# Designing a minibinder against a methyltransferase domain protein

The target, a methyltransferase domain-containing protein from Alphaproteobacteria: MPSHTITSHCPPCPAPGATALDLACGGGRHSFWLADHGWKVTAIDRDLSKTDRARNPAINWVEDDLECGVWPFKDKAFDLIVVVNYLHRPLFDDLCQAVKPGGTILYETFMTGNEKFGRPRSPDFLLQADELARVFSDWDINTFQQGEVSNGKIPVAVKQFISARNPKIST

The starting binder, 75 residues long: QQYSPNDEFSRKEAEKLVNGKRGDALIAYLDELLKNPAFREYYEKHPDEFDRLMIQYAREHGDEEGFYEAYLRQQ

Computed backbone of the complex, before any changes:
């Protein structure tokens, strides 16, 4: 199941062929959901061995280690980027450049305070308070949320979420 | 259980788990390894490696239902 935060804040697909990137897609739960909602999906993860890619072979599945090489999408931009449960701060500039003018990023991952729920607990994998709001401070922020997240019964993690639109004008 | 690995054994086993491409299998195997005191010491001293493993599991399976509940019970 895709994240409810992602599905509830995802913009409608703006036009046939609008492109989406699922960054560090894991098992592809957001990739499949995005494809079912009209997006032309590229999905990248270092390990796609457990991903049922045959379920939707039209998705552009890319197996690549984002932390060990050059950004694999040079001169490409997407109408939507989705990042869930992934943090590698050196990629922030690449992510900003990879969202088309007027495009949207949805970013949800663990933040400081999560250590009371176990892992992740290392600073390298935890957003600081307000961090995504600072990264996207020059963007149009549609939604920003942070704090405890619940499974409907009990708190299970501490996370931060942003929906931000690239305000640049297409030339 | 007469299990007494040196640091080298514990490191090699942990590296195998971290470099593996199967998050759910790695989580299950990790439970057995955590019963070993030498491995548990390695596990506690290398949070970045094991945080990466847990985050990969969350990307593969989702974490909205609180997969950490089962993991936390074993801590």
């Amino acid at each position: 199941m895709p994240s409810h935060t992602i599905t509830s804040h995802c913009p409608p697909c703006p036009a046939p062929g609008a492109t989406a990137l699922d960054l560090a897609c894991g098992g592809g739960r957001h990739s499949f959901w995005l494809a079912d909602h009209g997006w032309k999906v590229t999905a990248i993860d270092r390990d796609l061995s457990k991903t049922d890619r045959a379920r939707n072979p039209a998705i552009n599945w890319v197996e690549d280690d984002l932390e060990c090489g050059v950004w694999p999408f040079k001169d490409k931009a997407f109408d939507l980027i989705v990042v869930v449960n992934y943090l590698h701060r050196p990629l922030f500039d690449d992510l900003c450049q990879a969202v088309k003018p007027g495009g949207t990023i949805l970013y949800e991952t663990f933040m400081t305070g999560n250590e009371k729920f176990g892992r992740p607990r290392s600073p390298d994998f935890l957003l600081q308070a307000d961090e995504l709001a600072r990264v996207f401070s020059d963007w149009d922020i549609n939604t920003f949320q942070q704090g405890e997240v619940s499974n409907g019964k009990i708190p299970v993690a501490v996370k931060q979420f942003i929906s931000a639109r690239n305000p640049k004008i297409s030339t | 259980q007469q299990y007494s690995p040196n640091d080298e054994f514990s490191r090699k086993e942990a590296e195998k788990l971290v470099n593996g491409k199967r998050g759910d299998a790695l989580i299950a195997y990790l439970d057995e390894l955590l019963k070993n005191p030498a491995f548990r010491e390695y596990y506690e001293k290398h949070p970045d490696e094991f945080d990466r493993l847990m985050i990969q599991y969350a990307r593969e399976h989702g974490d909205e239902e609180g997969f950490y509940e089962a993991y936390l019970r074993q801590q």

The site consisted mostly of loops. Target residues F117 to F125 offered two arginines (R119 and R121), an acid (D124) and nonpolar surface at P120 and F125. A second patch included target A24, D45, N85 and Y86, with further charges at R29, D47, K50 and K159. The binder met both regions chiefly through helix 3, helped by helix 4 and the loop between them.

Every structure and binding outcome described here was computed, not measured. Each variant was built on the best design so far, the incumbent, and compared with it.

## Helix 3 and the connecting loops

The first variant, D24L/R59I/D63N, ranked far lower than the starting design. It removed charges that had paired binder D24 with target K50, binder R59 with target D45, and binder D63 with target K159. No reliable pose emerged. Lost charge pairing was a plausible cause, though no single substitution could be blamed.

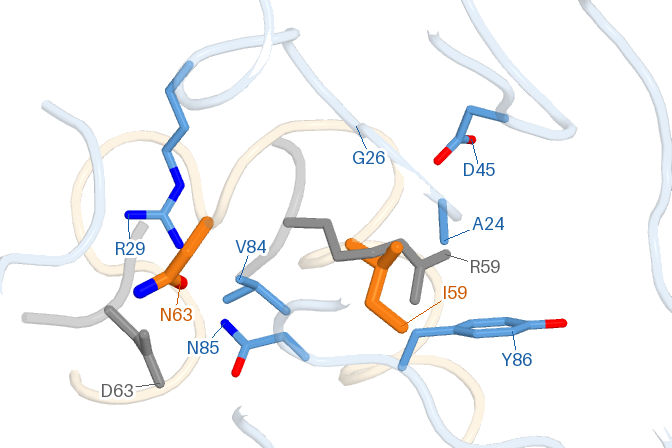
R59I and D63N laid onto the earlier pose near target D45, N85 and Y86, with old side chains gray, new ones orange and target residues blue. These views use one predicted model apiece and draw its polar contacts as dashes; only those that persist from model to model count as bonds in the text.

M54Q/I55S/Y68W was predicted to bind much worse. Binder M54 had rested against target R119, and binder I55 against target N85, P120 and F125, while the binder's Y68 hydrogen-bonded to the backbone of target R119. The variant could not be placed with confidence. Polar replacements probably suited the nonpolar contacts poorly, and tryptophan lacked the tyrosine hydroxyl.

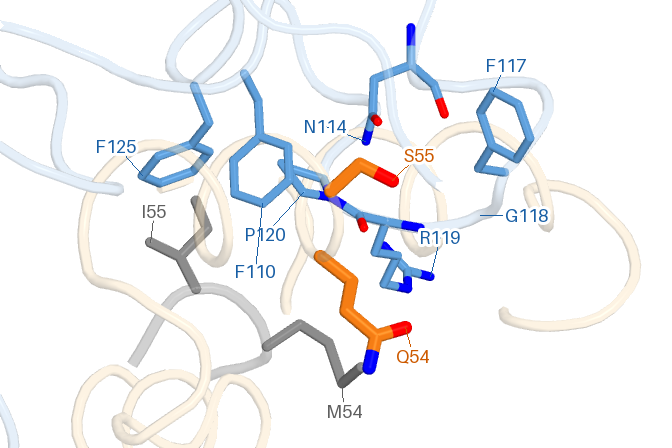
I55S and M54Q laid onto the earlier pose, with target R119, P120 and F125.

K21Q/G23Q/D63T ranked lower. Binder K21 and G23 had only grazed the region around target K50, so the clearest chemical loss was the binder's D63 carboxylate, partner to target N85 and K159. Replacing glycine may also have strained its loop, but the pose was too uncertain to tell.

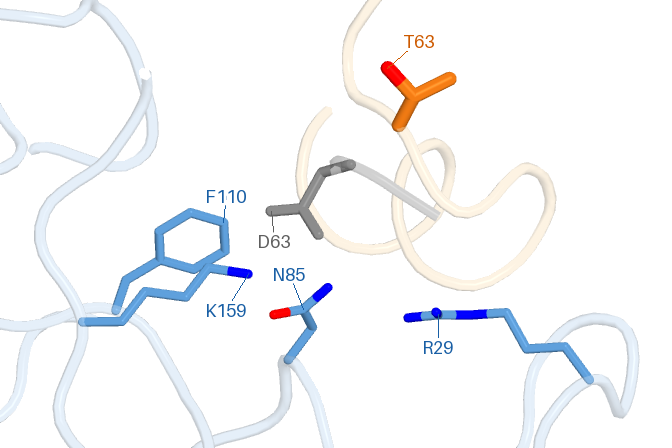
D63T with target R29, N85, F110 and K159.

K21R/Y43E/P47L was predicted to be highly damaging. Binder Y43 had lain against target R119 and hydrogen-bonded to it, and binder P47 had made a backbone hydrogen bond with the same arginine. Glutamate might have attracted that residue, but it offered no aromatic surface, and no dependable pose was found.

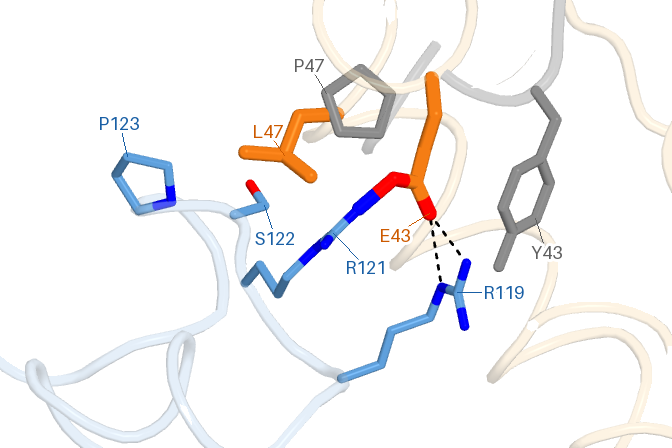
Y43E and P47L with target R119, R121 and S122.

## The charges along helix 3

P47E/M54F/E60R ranked higher and became the incumbent. Binder E60 had sat near the like-charged target D47, and arginine turned that mismatch into a salt bridge. Binder E47 kept the backbone hydrogen bond and added salt bridges to target R119 and R121, while binder F54 maintained the packing on target R119. Together these changes apparently outweighed some contact lost between binder I55 and R59 and target N85.

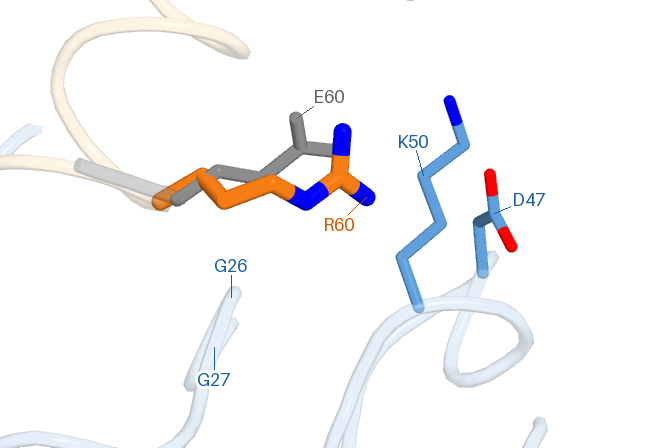
E60R with target G26, G27, D47 and K50.

S10D/K21L/D48R was predicted to bind better and was carried forward. Binder D48 had hydrogen-bonded to target S122 but lay close to the acidic target D124. Arginine formed a salt bridge with that acid and still leaned on target F125. Binder positions 10 and 21 made no persistent contact, making D48R the likeliest contributor, although it was not tested alone. Elsewhere, binder R60 and E65 gained contacts with target K50 and N151, respectively, and binder E47 lost its salt bridge to target R119.

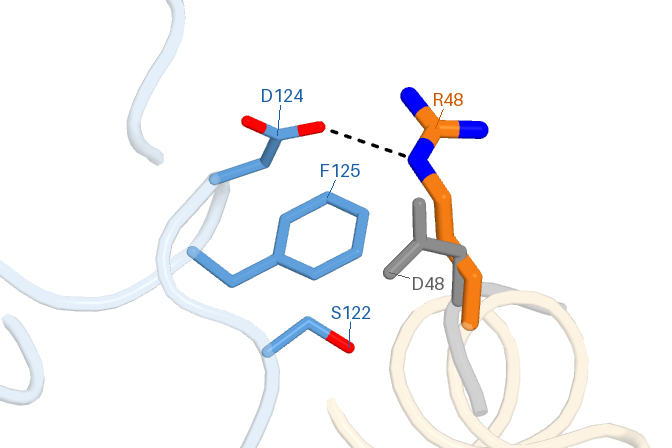
D48R with target S122, D124 and F125.

## Helices 3 and 4 against the target loops

I55V/R59P/D63L was predicted to destabilize the complex severely. Valine shortened the side chain covering target P120 and F125, while proline and leucine removed the charged partners of target D45 and K159. Proline could also have distorted helix 3, but without a credible pose these effects remained inferences.

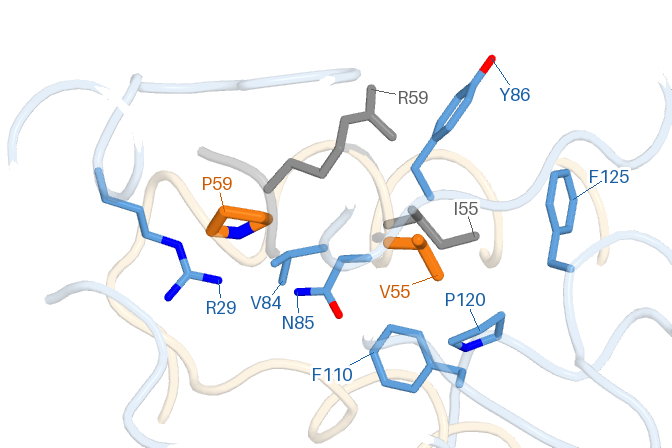
R59P and I55V laid onto the earlier pose near target N85, Y86, P120 and F125.

With I55N/E64W/E69R, the design ranked far lower. Binder I55 had covered target P120 and F125, binder E64 had paired with target R29, and binder E69 with target R121. The new arrangement was unresolved; a polar amide on nonpolar surface, a lost salt bridge and arginine facing arginine were all possible costs.

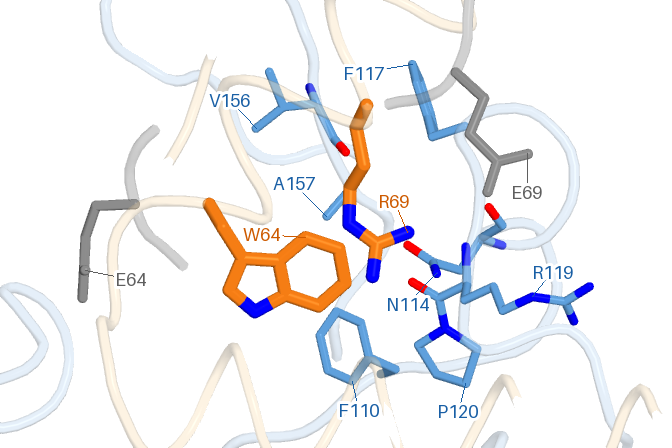
E69R and E64W laid onto the earlier pose, with target F110, F117, R119 and V156.

E47I/R48D/E64D was expected to be a much weaker binder, and its placement was uncertain. Restoring aspartate at binder position 48 presumably revived the repulsion with target D124. In addition, isoleucine could not supply a side-chain hydrogen bond to target S122, and the shorter acid at binder position 64 may have fallen short of target R29.

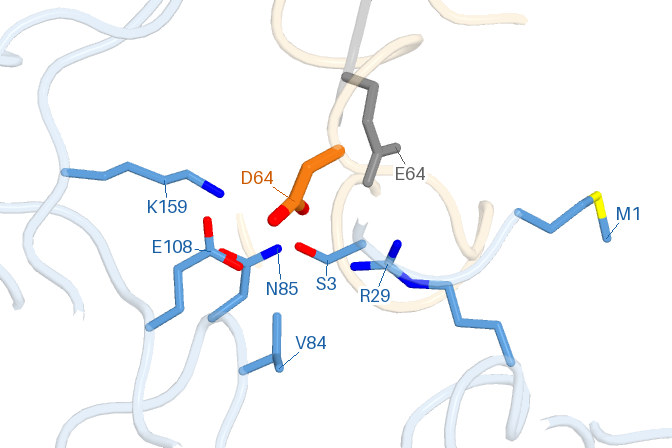
E64D laid onto the earlier pose near target R29, N85 and K159.

Y43Q/D51L/I55V ranked far below the incumbent. Binder D51 had nestled into the target loop, forming a salt bridge with its R119 and hydrogen bonds to its backbone at R121 and S122. Leucine, though similar in shape, could do neither. The other substitutions reduced the binder's packing surface, and no trustworthy pose resulted.

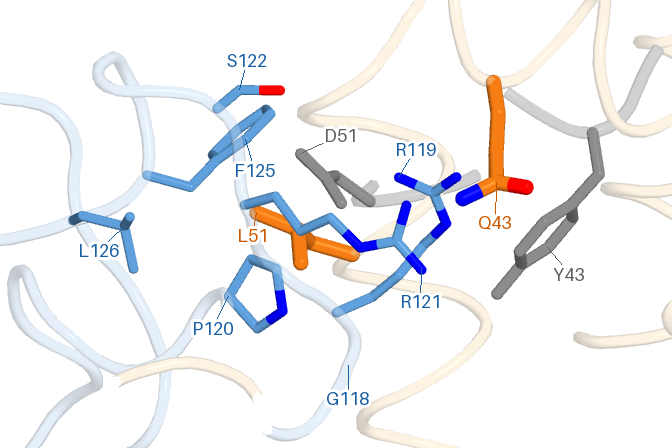
D51L and Y43Q laid onto the earlier pose, with target R119, R121, S122 and F125.

A58Q alone was predicted to be strongly damaging. The alanine had only brushed target R29 and N85, and glutamine added a glancing contact with target F110. The pose shifted, however: binder E44 and E64 lost their salt bridges to target R121 and R29, and binder Y43 lost a backbone hydrogen bond with target R119. A small side chain here probably let the helix seat properly.

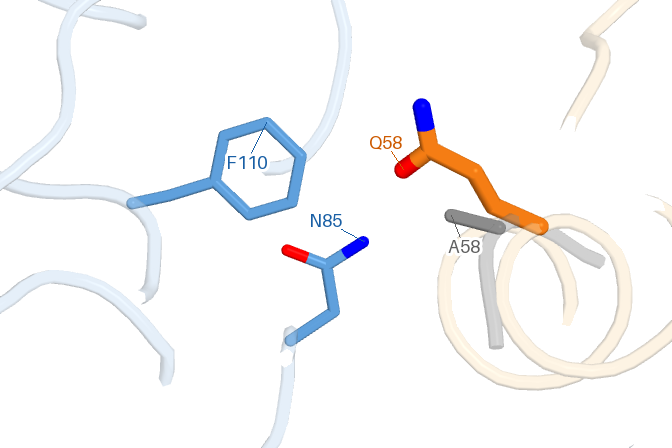
A58Q with target N85 and F110.

G62I/D63L/L72S was predicted to bind far worse and gave no reliable pose. Binder G62 and L72 had made only marginal contact, whereas binder D63 had engaged target N85 and K159. Losing that carboxylate may have mattered, as may forcing a branched side chain into a glycine position in the loop.

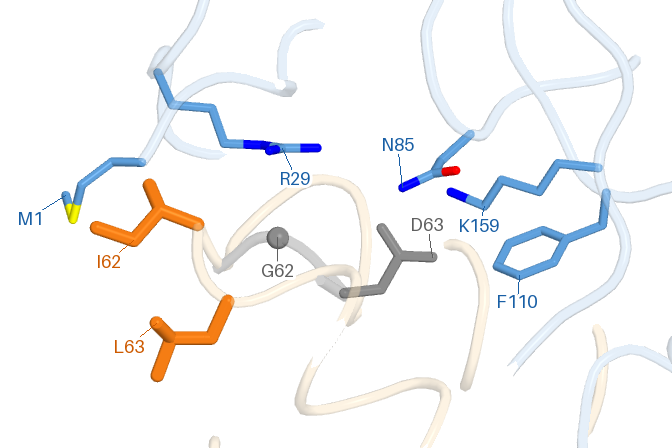
D63L and G62I laid onto the earlier pose near target R29, N85 and K159.

D51H/F67M/L72F ranked much lower, with no convincing placement. Binder F67 and L72 had scarcely reached the target, which pointed tentatively to position 51. Histidine was bulkier than aspartate and lacked the negative charge that had suited target R119 and the nearby backbone amides.

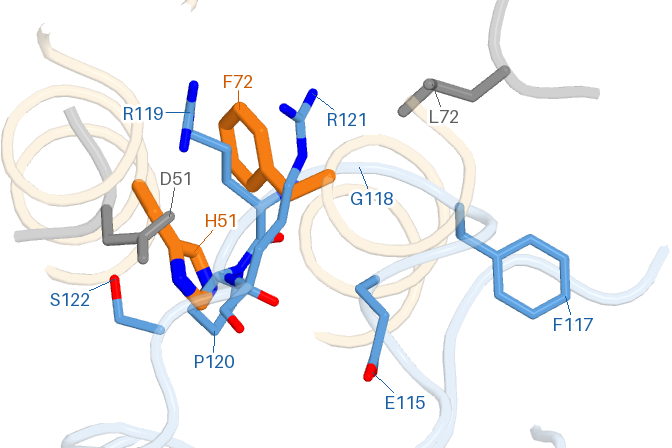
D51H and L72F laid onto the earlier pose, with target F117, R119, R121 and S122.

F50E/D63H/Y68V was predicted to destabilize the complex greatly. It removed the binder's F50 ring from target R119 and the D63 charge from target K159. Binder Y68 had no lasting target contact in the incumbent, although either aromatic residue might have supported the binder's own fold. The new contacts could not be established.

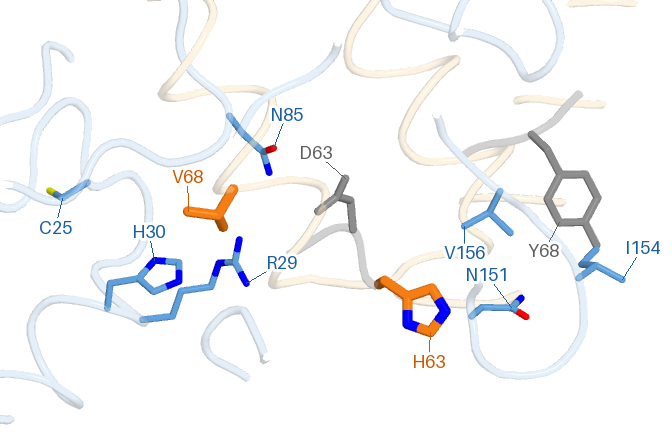
D63H and Y68V laid onto the earlier pose near target R29, N85, N151 and V156.

R52K was predicted to be tolerated, ranking about level with the incumbent, which was retained. Lysine lay against target F125 as arginine had, suggesting that a long aliphatic stem served in either form. Binder E65 lost its backbone hydrogen bond with target N151 at no evident cost.

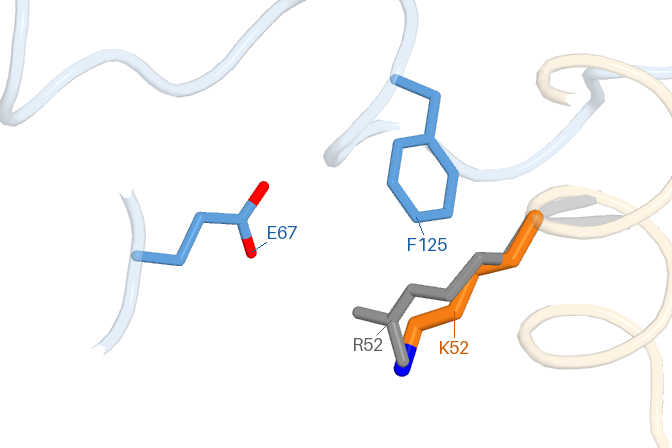
R52K with target E67 and F125.

E47Q/D51Q/G66Y was expected to be a far weaker binder. The binder's E47 and D51 had both engaged target R119 and S122; glutamine kept hydrogen-bonding groups but removed their charge. Tyrosine also added bulk where glycine had skimmed target V156. Either kind of change could have explained the lack of a well-defined pose.

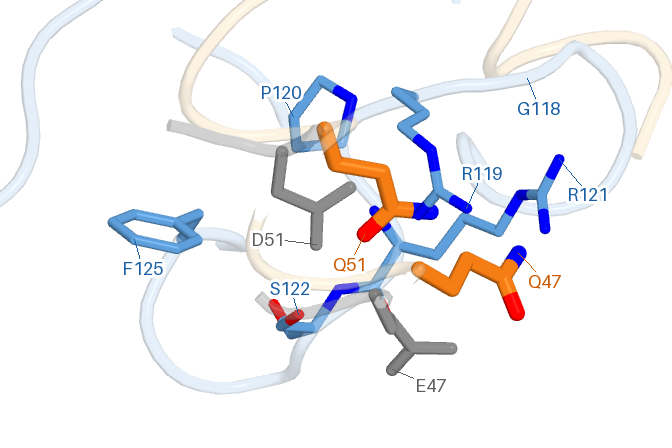
D51Q and E47Q laid onto the earlier pose, with target R119, R121 and S122.

E47D/R48E/R59P ranked lower. In a shifted pose, the binder's new D47 formed salt bridges with target R119 and R121, but binder E48 faced the like-charged target D124. Binder P59 met target R29, N85 and F110, giving up the salt bridge to target D45. Binder I55 left target F125, and binder R60 left target D47 and K50. New hydrogen bonds from binder Q56 and Y57 to the target's D45 and D47 apparently did not compensate.

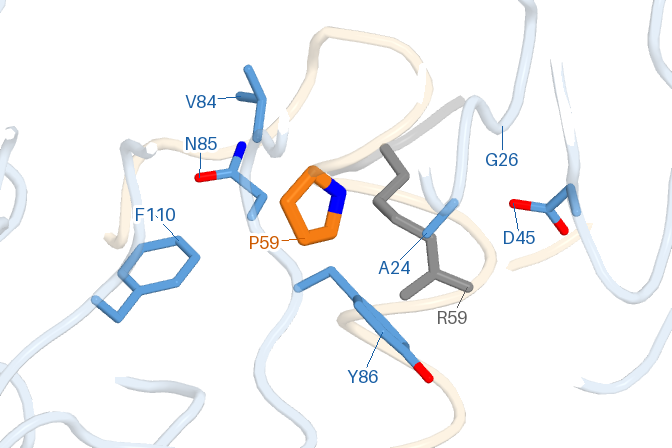
R59P with target A24, D45, N85 and F110.

## Helix 1

K16A ranked far higher and became the incumbent. Neither lysine nor alanine made steady contact with the target, so direct contacts did not explain the gain. The pose shifted, bringing binder D10 and E13 into salt bridges with target R119 and binder L17 against target G118, while binder Y43 let go of target R119. Removing a positive charge, or favoring the helix with alanine, may have helped helix 1 approach this basic loop.

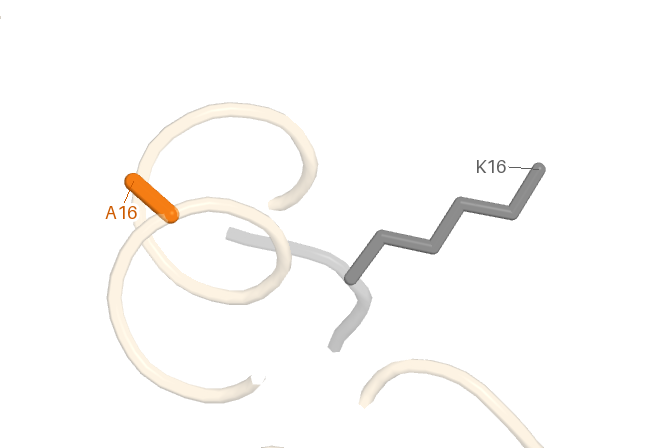
K16A, with the old binder laid onto the new pose and no target residue close enough to be drawn.

## The whole interface

The best design carried S10D/K16A/K21L/P47E/D48R/M54F/E60R and was predicted to bind far better than the start, with a confidently modelled interface.

Its sequence: QQYSPNDEFDRKEAEALVNGLRGDALIAYLDELLKNPAFREYYEKHEREFDRLFIQYARRHGDEEGFYEAYLRQQ

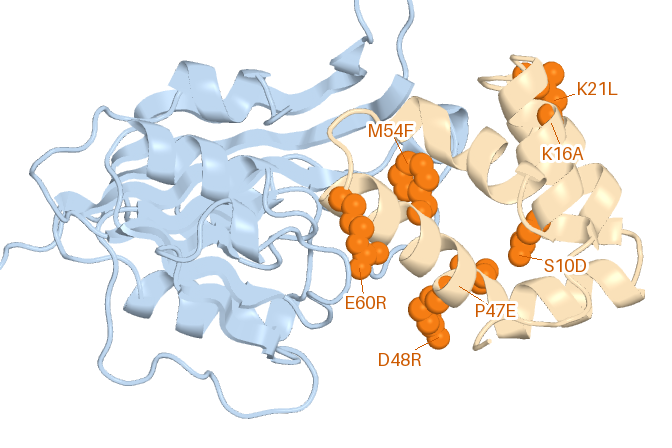
The final complex, with the target pale blue, the binder pale orange and side chains that differ from the start as orange spheres.

The predictions favored a binder that surrounded target R119 with acids and aromatic rings. Binder D51 paired with that arginine and gripped the neighboring backbone, joined by acids at binder positions 10 and 13 and by the rings of F50, F54 and Y68. The target's P120 and F125 suited a nonpolar isoleucine at binder position 55, while position 52 accepted arginine or lysine. In the final pose, binder residues between R22 and I27 also covered target E115 to F117.

Opposite the target's acids, positive charge was favored: binder R48, R59 and R60 met target D124, D45 and D47, respectively. Target N85 and K159 appeared to call for an acid, supplied by binder D63 in earlier poses and E64 in the final one.

The predictions argued against placing acids opposite target D124 or D47, and against replacing binder D51, I55, R59 or D63, although that evidence came from combined substitutions. Single substitutions gave the clearest advice, both at positions with little or no target contact: the predictions favored alanine over glutamine at binder position 58, and alanine over lysine at position 16.